# A nanobody against a Bacillaceae cupin protein

The target is a cupin domain-containing protein from the Bacillaceae, and the sequence used here may be just one domain of it. The binding site combines strands with neighbouring loops. Every structure and binding effect described here is a computed prediction, with no measurement behind it.

Target sequence: MAIHVFDIEKDGVMTPIISKDARLIVGPHNGSVTATLNYVTLQPGEQNQPHSHSESEDTIFLLAGKGKAVDFTNGKEYDIEAGCVVHIPVGIKHTIQSTGDVPMVSVGGPCPPDYDLLRLCGMDVSPQAIRGEGRILNG

Starting nanobody (VHH): QVQLQESGGGLVQAGGSLRLSCAASGSISDKDIMTWYRQAPGKQREWVATMISGGIAFYASSVEGRFTLSRDNAKNTVYLQMNSLKPEDTAVYYCNLDRNGKDYWGQGTQVTVSS

Here is the predicted structure of the unmutated complex.
Amino acid sequence: MAIHVFDIEKDGVMTPIISKDARLIVGPHNGSVTATLNYVTLQPGEQNQPHSHSESEDTIFLLAGKGKAVDFTNGKEYDIEAGCVVHIPVGIKHTIQSTGDVPMVSVGGPCPPDYDLLRLCGMDVSPQAIRGEGRILNG
Amino acid sequence: QVQLQESGGGLVQAGGSLRLSCAASGSISDKDIMTWYRQAPGKQREWVATMISGGIAFYASSVEGRFTLSRDNAKNTVYLQMNSLKPEDTAVYYCNLDRNGKDYWGQGTQVTVSS
Repeated sequence: MAIHVFDIEKDGVMTPIISKDARLIVGPHNGSVTATLNYVTLQPGEQNQPHSHSESEDTIFLLAGKGKAVDFTNGKEYDIEAGCVVHIPVGIKHTIQSTGDVPMVSVGGPCPPDYDLLRLCGMDVSPQAIRGEGRILNG
Repeated sequence: QVQLQESGGGLVQAGGSLRLSCAASGSISDKDIMTWYRQAPGKQREWVATMISGGIAFYASSVEGRFTLSRDNAKNTVYLQMNSLKPEDTAVYYCNLDRNGKDYWGQGTQVTVSS
């Protein structure tokens, strides 16, 4: 195993199910076991699809723009802007809204990987069965 | 096991109104999260609006002020009142119920807004 260096423009894989402009940079497709990292852009007035991750935490660091994080599970919303980090526990249904006049840019992703979501994006990926069953290959 | 049936779609001129209905085959719990999505041909599915416990509703910015969610618990039905319709609102509208993380979907109802 060695250090991998990825370039967003060269190595980003479009995964446009939750957000139409989401680029998966690190994930199971390129050697990650326990992490994903996406580069996501939401244009002014856009929001991602309401969703939750049943087995993963999602952590999102805002690099630019402003908007809202909406927690549907608990009925709350939070103003967010560049420099904020949004931590979303397992099972919390949410959306991220871009409400400023410049694009909201963020990095983050579910950890461990959300394999069902990645397969819906067309990836042929399988979870590692490190949690007591050995390696599992999905057909 | 929940079955959802959308109705109320159709053809309408720009500026008009429609009310969509989503009827559930059983009781809708206050903890159920009810969502409307829409999908135009060749485009990704788009979130429209979500209703959570207590009748609290959230709207996509593109529809806020024009669309209103409501529910009738006696009929196990959620409504989407769509006013001031625009041609860009043309899509198949889908109802979704999220119960404890499990999604149930209707088959969709077509809304067409002519200019």

Residues are numbered sequentially along each chain, without an antibody numbering scheme. At the start, the binder's CDR1 and CDR3 meet the target's K93, while CDR2 lies against the target's V70 and F72. The binder's framework also takes part, mainly reaching the target's loops around P16 and P50.

At each step, a script mutates the template, meaning the best binder so far, and the variant is compared with it.

## CDR1 and CDR2

What happens when I33→L in CDR1 is combined with I52→V in CDR2?

The pair scores far above the starting design and becomes the template. The binder's I33 packs only against the target's K93, whereas L33 reaches the target's F72 as well. V52 keeps the contact that I52 makes with F72. Elsewhere, the binder's F58 gains the target's K76, and the binder's S61 loses a hydrogen bond to the backbone of the target's G45.

Leucine branches farther from the backbone than isoleucine, which may let it span both target residues, and the smaller valine may let CDR2 settle closer. Neither mutation is tried alone, so the credit stays shared.

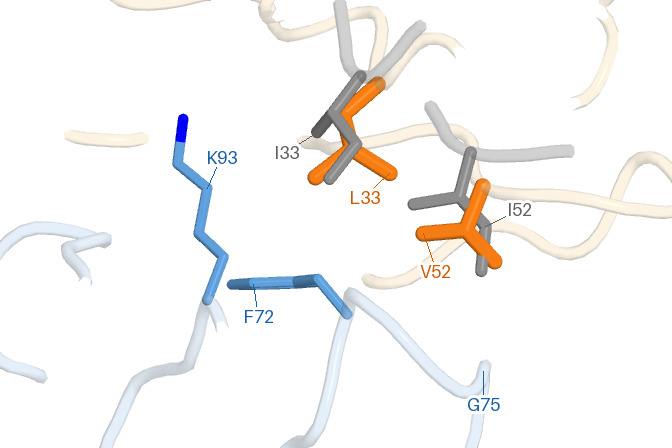
I33→L and I52→V beside the target's F72, G75 and K93, with old side chains in gray, new ones in orange and target residues in blue. Throughout, dashed lines are the polar contacts of just the one model drawn; the text follows the consensus of the predictions, so the two can differ.

How does F58→Y, which adds a hydroxyl to a CDR2 ring, affect the design?

It is predicted to be very harmful, and the template stays. The binder's F58 lies against the target's V70, F72, G75, K76 and E77, but with tyrosine the nanobody cannot be placed with confidence. The ring probably fits closely, leaving little room for a hydroxyl that would also need a hydrogen-bond partner.

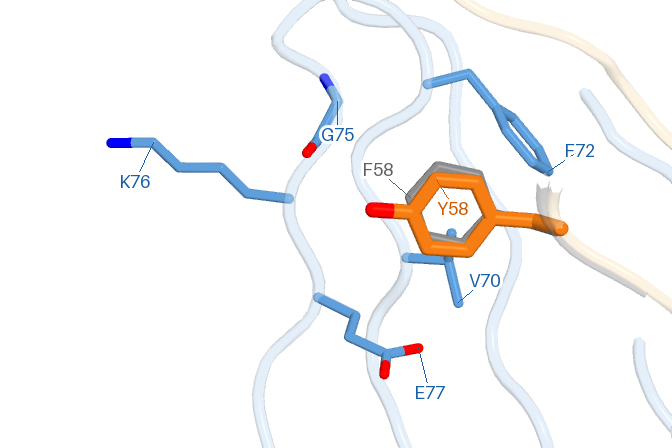
F58→Y, laid onto the template's pose, with the target's V70, F72, G75, K76 and E77.

What about L33→I in CDR1 together with F58→L and Y59→D in CDR2?

This variant scores far below the template and is dropped. No reliable binding pose emerges. Isoleucine may give up the reach of the binder's L33 to the target's F72, while leucine at 58 lacks the broad, flat face of the ring. The binder's Y59 hydrogen-bonds to the target's Q97 through its backbone, so aspartate would presumably disturb that bond only indirectly. Any of the three could be responsible.

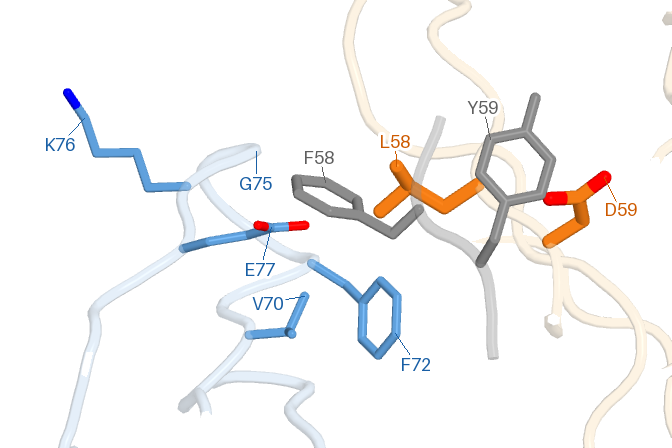
F58→L and Y59→D with the target's V70, F72, G75, K76 and E77.

## The loops facing the target's K93 and F72

How do the CDR3 mutations N96→S and D98→R fare?

Together they are predicted to be strongly harmful and are not kept. In the template, the binder's N96 only grazes the target's K93, while D98 packs against that lysine and forms a salt bridge with it. The variant's position on the target is uncertain. Arginine would set one positive charge against another, a plausible cause, though this step cannot separate it from the serine.

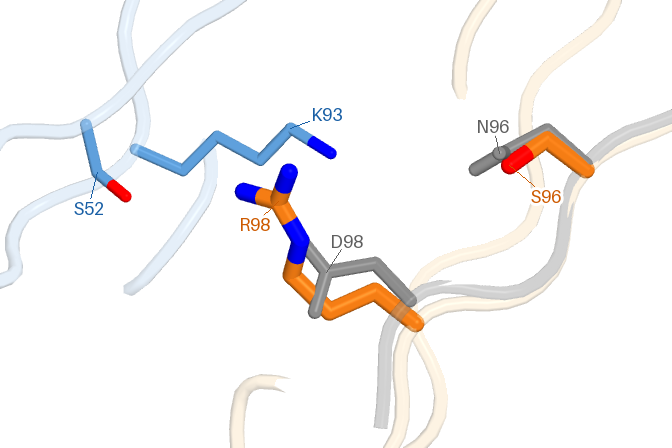
D98→R and N96→S, overlaid on the template's pose, near the target's S52 and K93.

What does tryptophan do in CDR1, as L33→W?

The design scores far below the template, so leucine remains. The binder's L33 sits against the target's F72 and the side chain of K93, whereas the tryptophan variant finds no convincing pose. Both residues are hydrophobic, which suggests a problem of size or shape: a rigid double ring may not fit where leucine does.

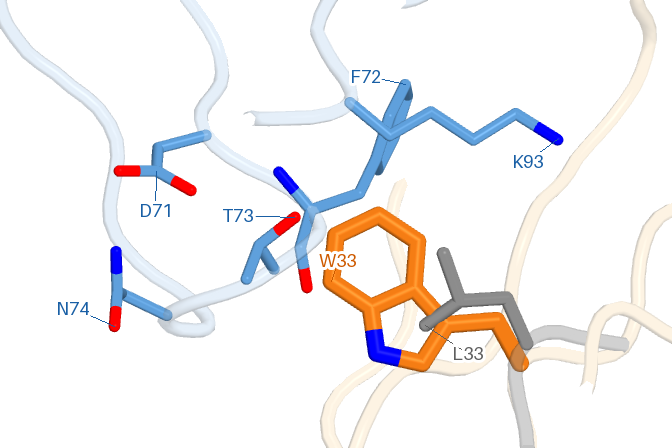
L33→W, placed on the template's pose, with the target's D71, F72, T73, N74 and K93.

What follows from T50→S in CDR2 and D103→N in CDR3?

These two are predicted to be very harmful, leaving the template unchanged. The binder's T50 packs on the target's F72, and its D103 makes a second salt bridge with the target's K93. Serine removes a methyl group, and asparagine removes the charge while keeping roughly the same shape. The modelled complex becomes unreliable, though it is unclear which small loss matters more.

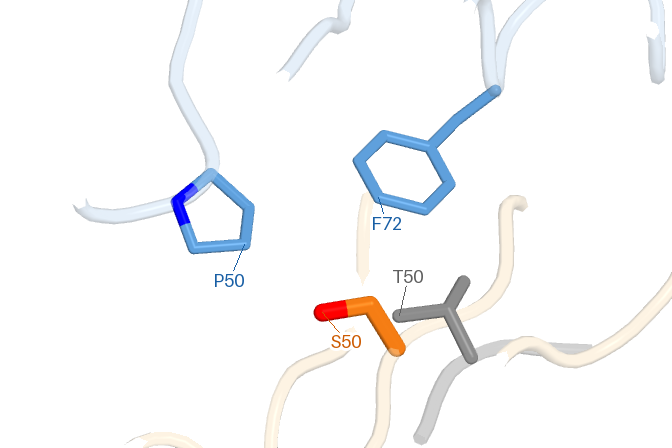
T50→S with the target's P50 and F72.

And if F58→L in CDR2 is paired with D98→T in CDR3?

The result scores far below the template and is set aside. The binder gives up both the ring that covers the target's strands around V70 and E77 and an acid that pairs with the target's K93. With no trustworthy pose to inspect, the likely reading is that leucine covers too little surface, that neutral threonine cannot replace the charge, or both.

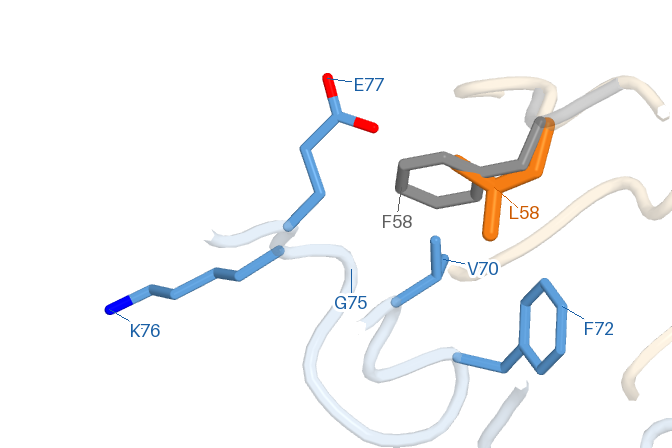
F58→L, superimposed on the template's pose, with the target's V70, F72, G75, K76 and E77.

Where do T50→S and Y59→D in CDR2, plus D98→S in CDR3, leave the design?

It scores far below the template, which is retained. The affected binder positions normally supply packing on the target's F72, a backbone hydrogen bond to its Q97 and a salt bridge with its K93. None of these can be assessed, because the variant has no well-defined placement. Serine at 98 could accept a hydrogen bond but offers no charge; its share of the loss is unknown.

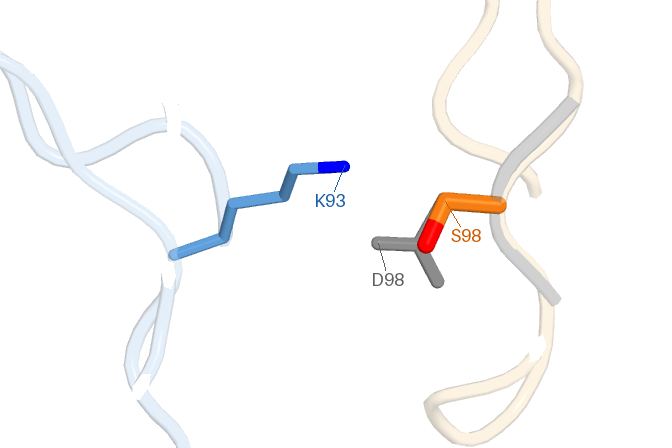
D98→S, laid onto the template's pose, beside the target's K93.

What does the CDR3 mutation D98→R do by itself?

Alone, it is predicted to be strongly harmful and is discarded. The binder's aspartate packs and pairs with the target's K93, and with arginine in its place the nanobody again lacks a dependable pose. This mutation is therefore enough to account for the earlier result with N96→S. Lost attraction, charge repulsion and extra bulk may all contribute.

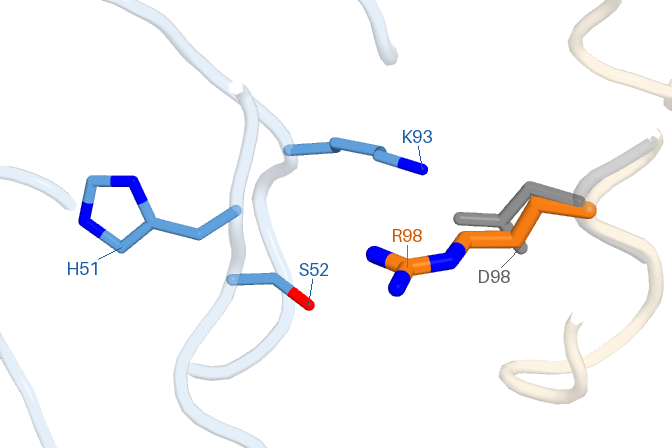
D98→R, overlaid on the template's pose, with the target's H51, S52 and K93.

How does L33→Y in CDR1 compare with the template?

Tyrosine scores below it, so leucine is carried forward. The binder's Y33 keeps the contacts with the target's F72 and K93 and adds packing and a hydrogen bond with the target's T73. However, the binder's D98 no longer packs on K93, and its D103 loses the salt bridge. As with tryptophan, bulk may be the trouble: the ring seems to gain its own contacts at the expense of those made by CDR3.

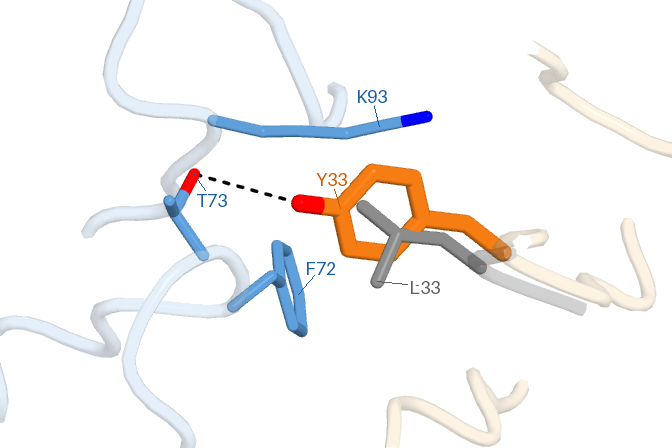
L33→Y with the target's F72, T73 and K93.

## The rim and centre of the interface

What is the effect of K31→S in CDR1 with S53→K and A57→V in CDR2?

The trio is predicted to be helpful and becomes the new template. None of these binder positions makes a lasting contact with the target before or after, so the contacts do not explain the gain. A change in loop shape or charge placement is possible, but no single mutation can be credited.

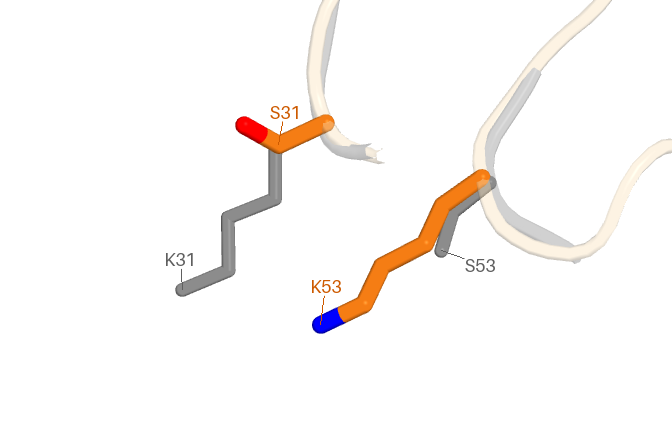
K31→S and S53→K, with no target residue close enough to be drawn.

How does the design respond to F58→M in CDR2 with D98→M and D103→N in CDR3?

It scores far below the template, and all three mutations are dropped. The binder loses both acids that form salt bridges with the target's K93, and a flexible chain replaces the ring lying on the target's V70, F72 and their neighbours. No credible pose remains. Methionine probably cannot stand in for either a flat ring or a charge, though the effects are not separated here.

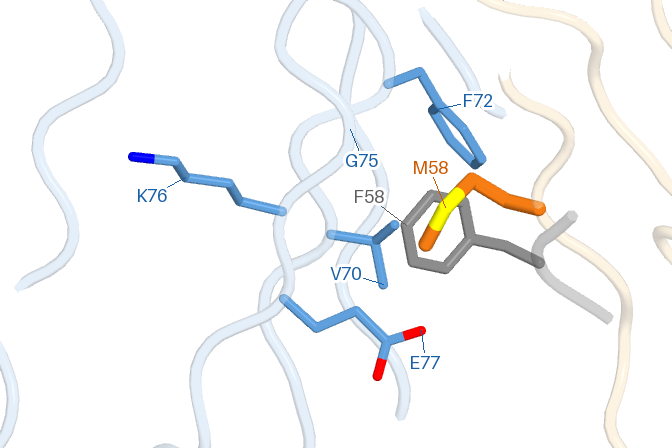
F58→M with the target's V70, F72, G75, K76 and E77.

What comes of N96→L in CDR3?

This mutation is predicted to be harmful, and asparagine stays. The binder's N96 just brushes the target's K93, while leucine holds no consistent target contact. The binder's L33 also loses its packing on the target's F72. Asparagine may thus help to position nearby side chains, despite contributing little contact itself.

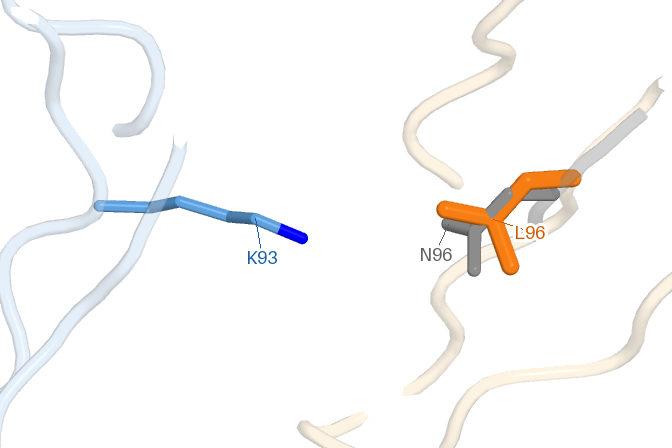
N96→L near the target's K93.

How does I56→K in CDR2 turn out?

It scores above the template and is adopted. The binder's I56 makes only marginal contact with the target's G75, whereas K56 forms a hydrogen bond to that glycine's backbone. Glycine leaves its backbone accessible, so a long, flexible hydrogen-bond donor plausibly suits this spot better than a branched hydrocarbon.

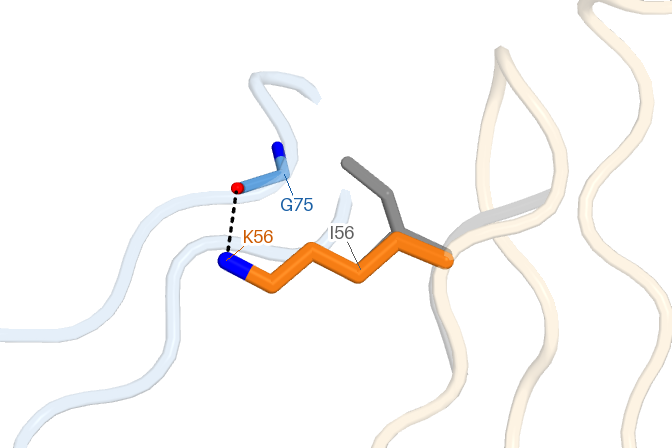
I56→K with the target's G75.

What happens with L33→G in CDR1 and F58→P in CDR2?

The combination is predicted to be very harmful, and the template stands. Both original binder residues pack on the target's F72, with L33 also reaching its K93 and F58 covering the adjoining strands. Glycine removes a side chain entirely, while proline replaces the aromatic ring and constrains the backbone. Either could explain why the binding pose becomes uncertain.

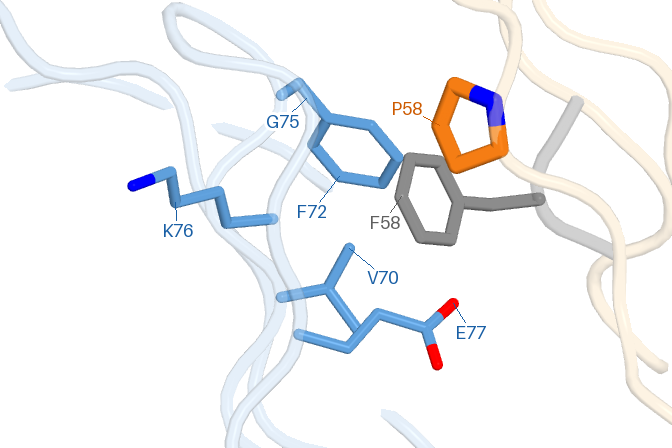
F58→P with the target's V70, F72, G75, K76 and E77.

## The resulting interface

The best design carries K31→S, I33→L, I52→V, S53→K, I56→K and A57→V. It scores far above the starting nanobody, and its interface is predicted with confidence.

Its sequence: QVQLQESGGGLVQAGGSLRLSCAASGSISDSDLMTWYRQAPGKQREWVATMVKGGKVFYASSVEGRFTLSRDNAKNTVYLQMNSLKPEDTAVYYCNLDRNGKDYWGQGTQVTVSS

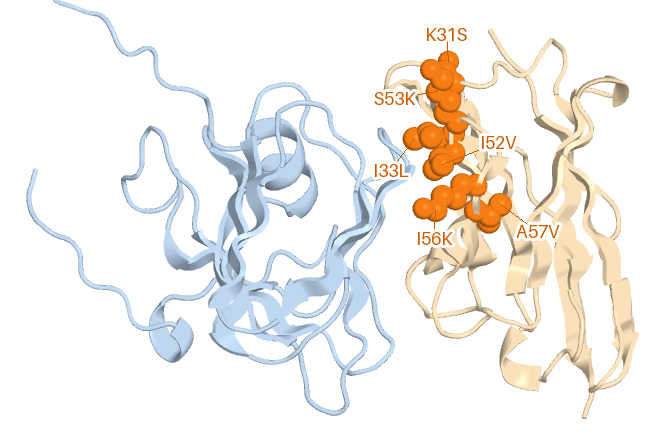
The whole final complex, with the target in pale blue, the binder in pale orange and side chains that differ from the start as orange spheres.

The predictions favor close, mostly nonpolar packing around the target's F72, supplied by the binder's L33, W47, T50, V52 and F58. Leucine fares best among the residues tried at 33, and phenylalanine at 58. For the target's K93, they favor keeping the binder's acidic D98 and D103, with N96 nearby, although D103 is never changed alone.

At the rim, they favor lysine at binder position 56, hydrogen-bonding to the backbone of the target's G75. The binder's Y59 backbone bonds to the target's Q97. In the framework, which these steps leave untested, Y37 and W47 pack on the target's P50, Q44 bonds to the backbone of its P16, and the R45 backbone bonds to its Q49.

The binder changes to avoid, according to the predictions, are large aromatics at 33, tyrosine at 58, leucine at 96 and arginine at 98. They also disfavor every tested combination that removes the ring at 58 or an acid facing the target's K93.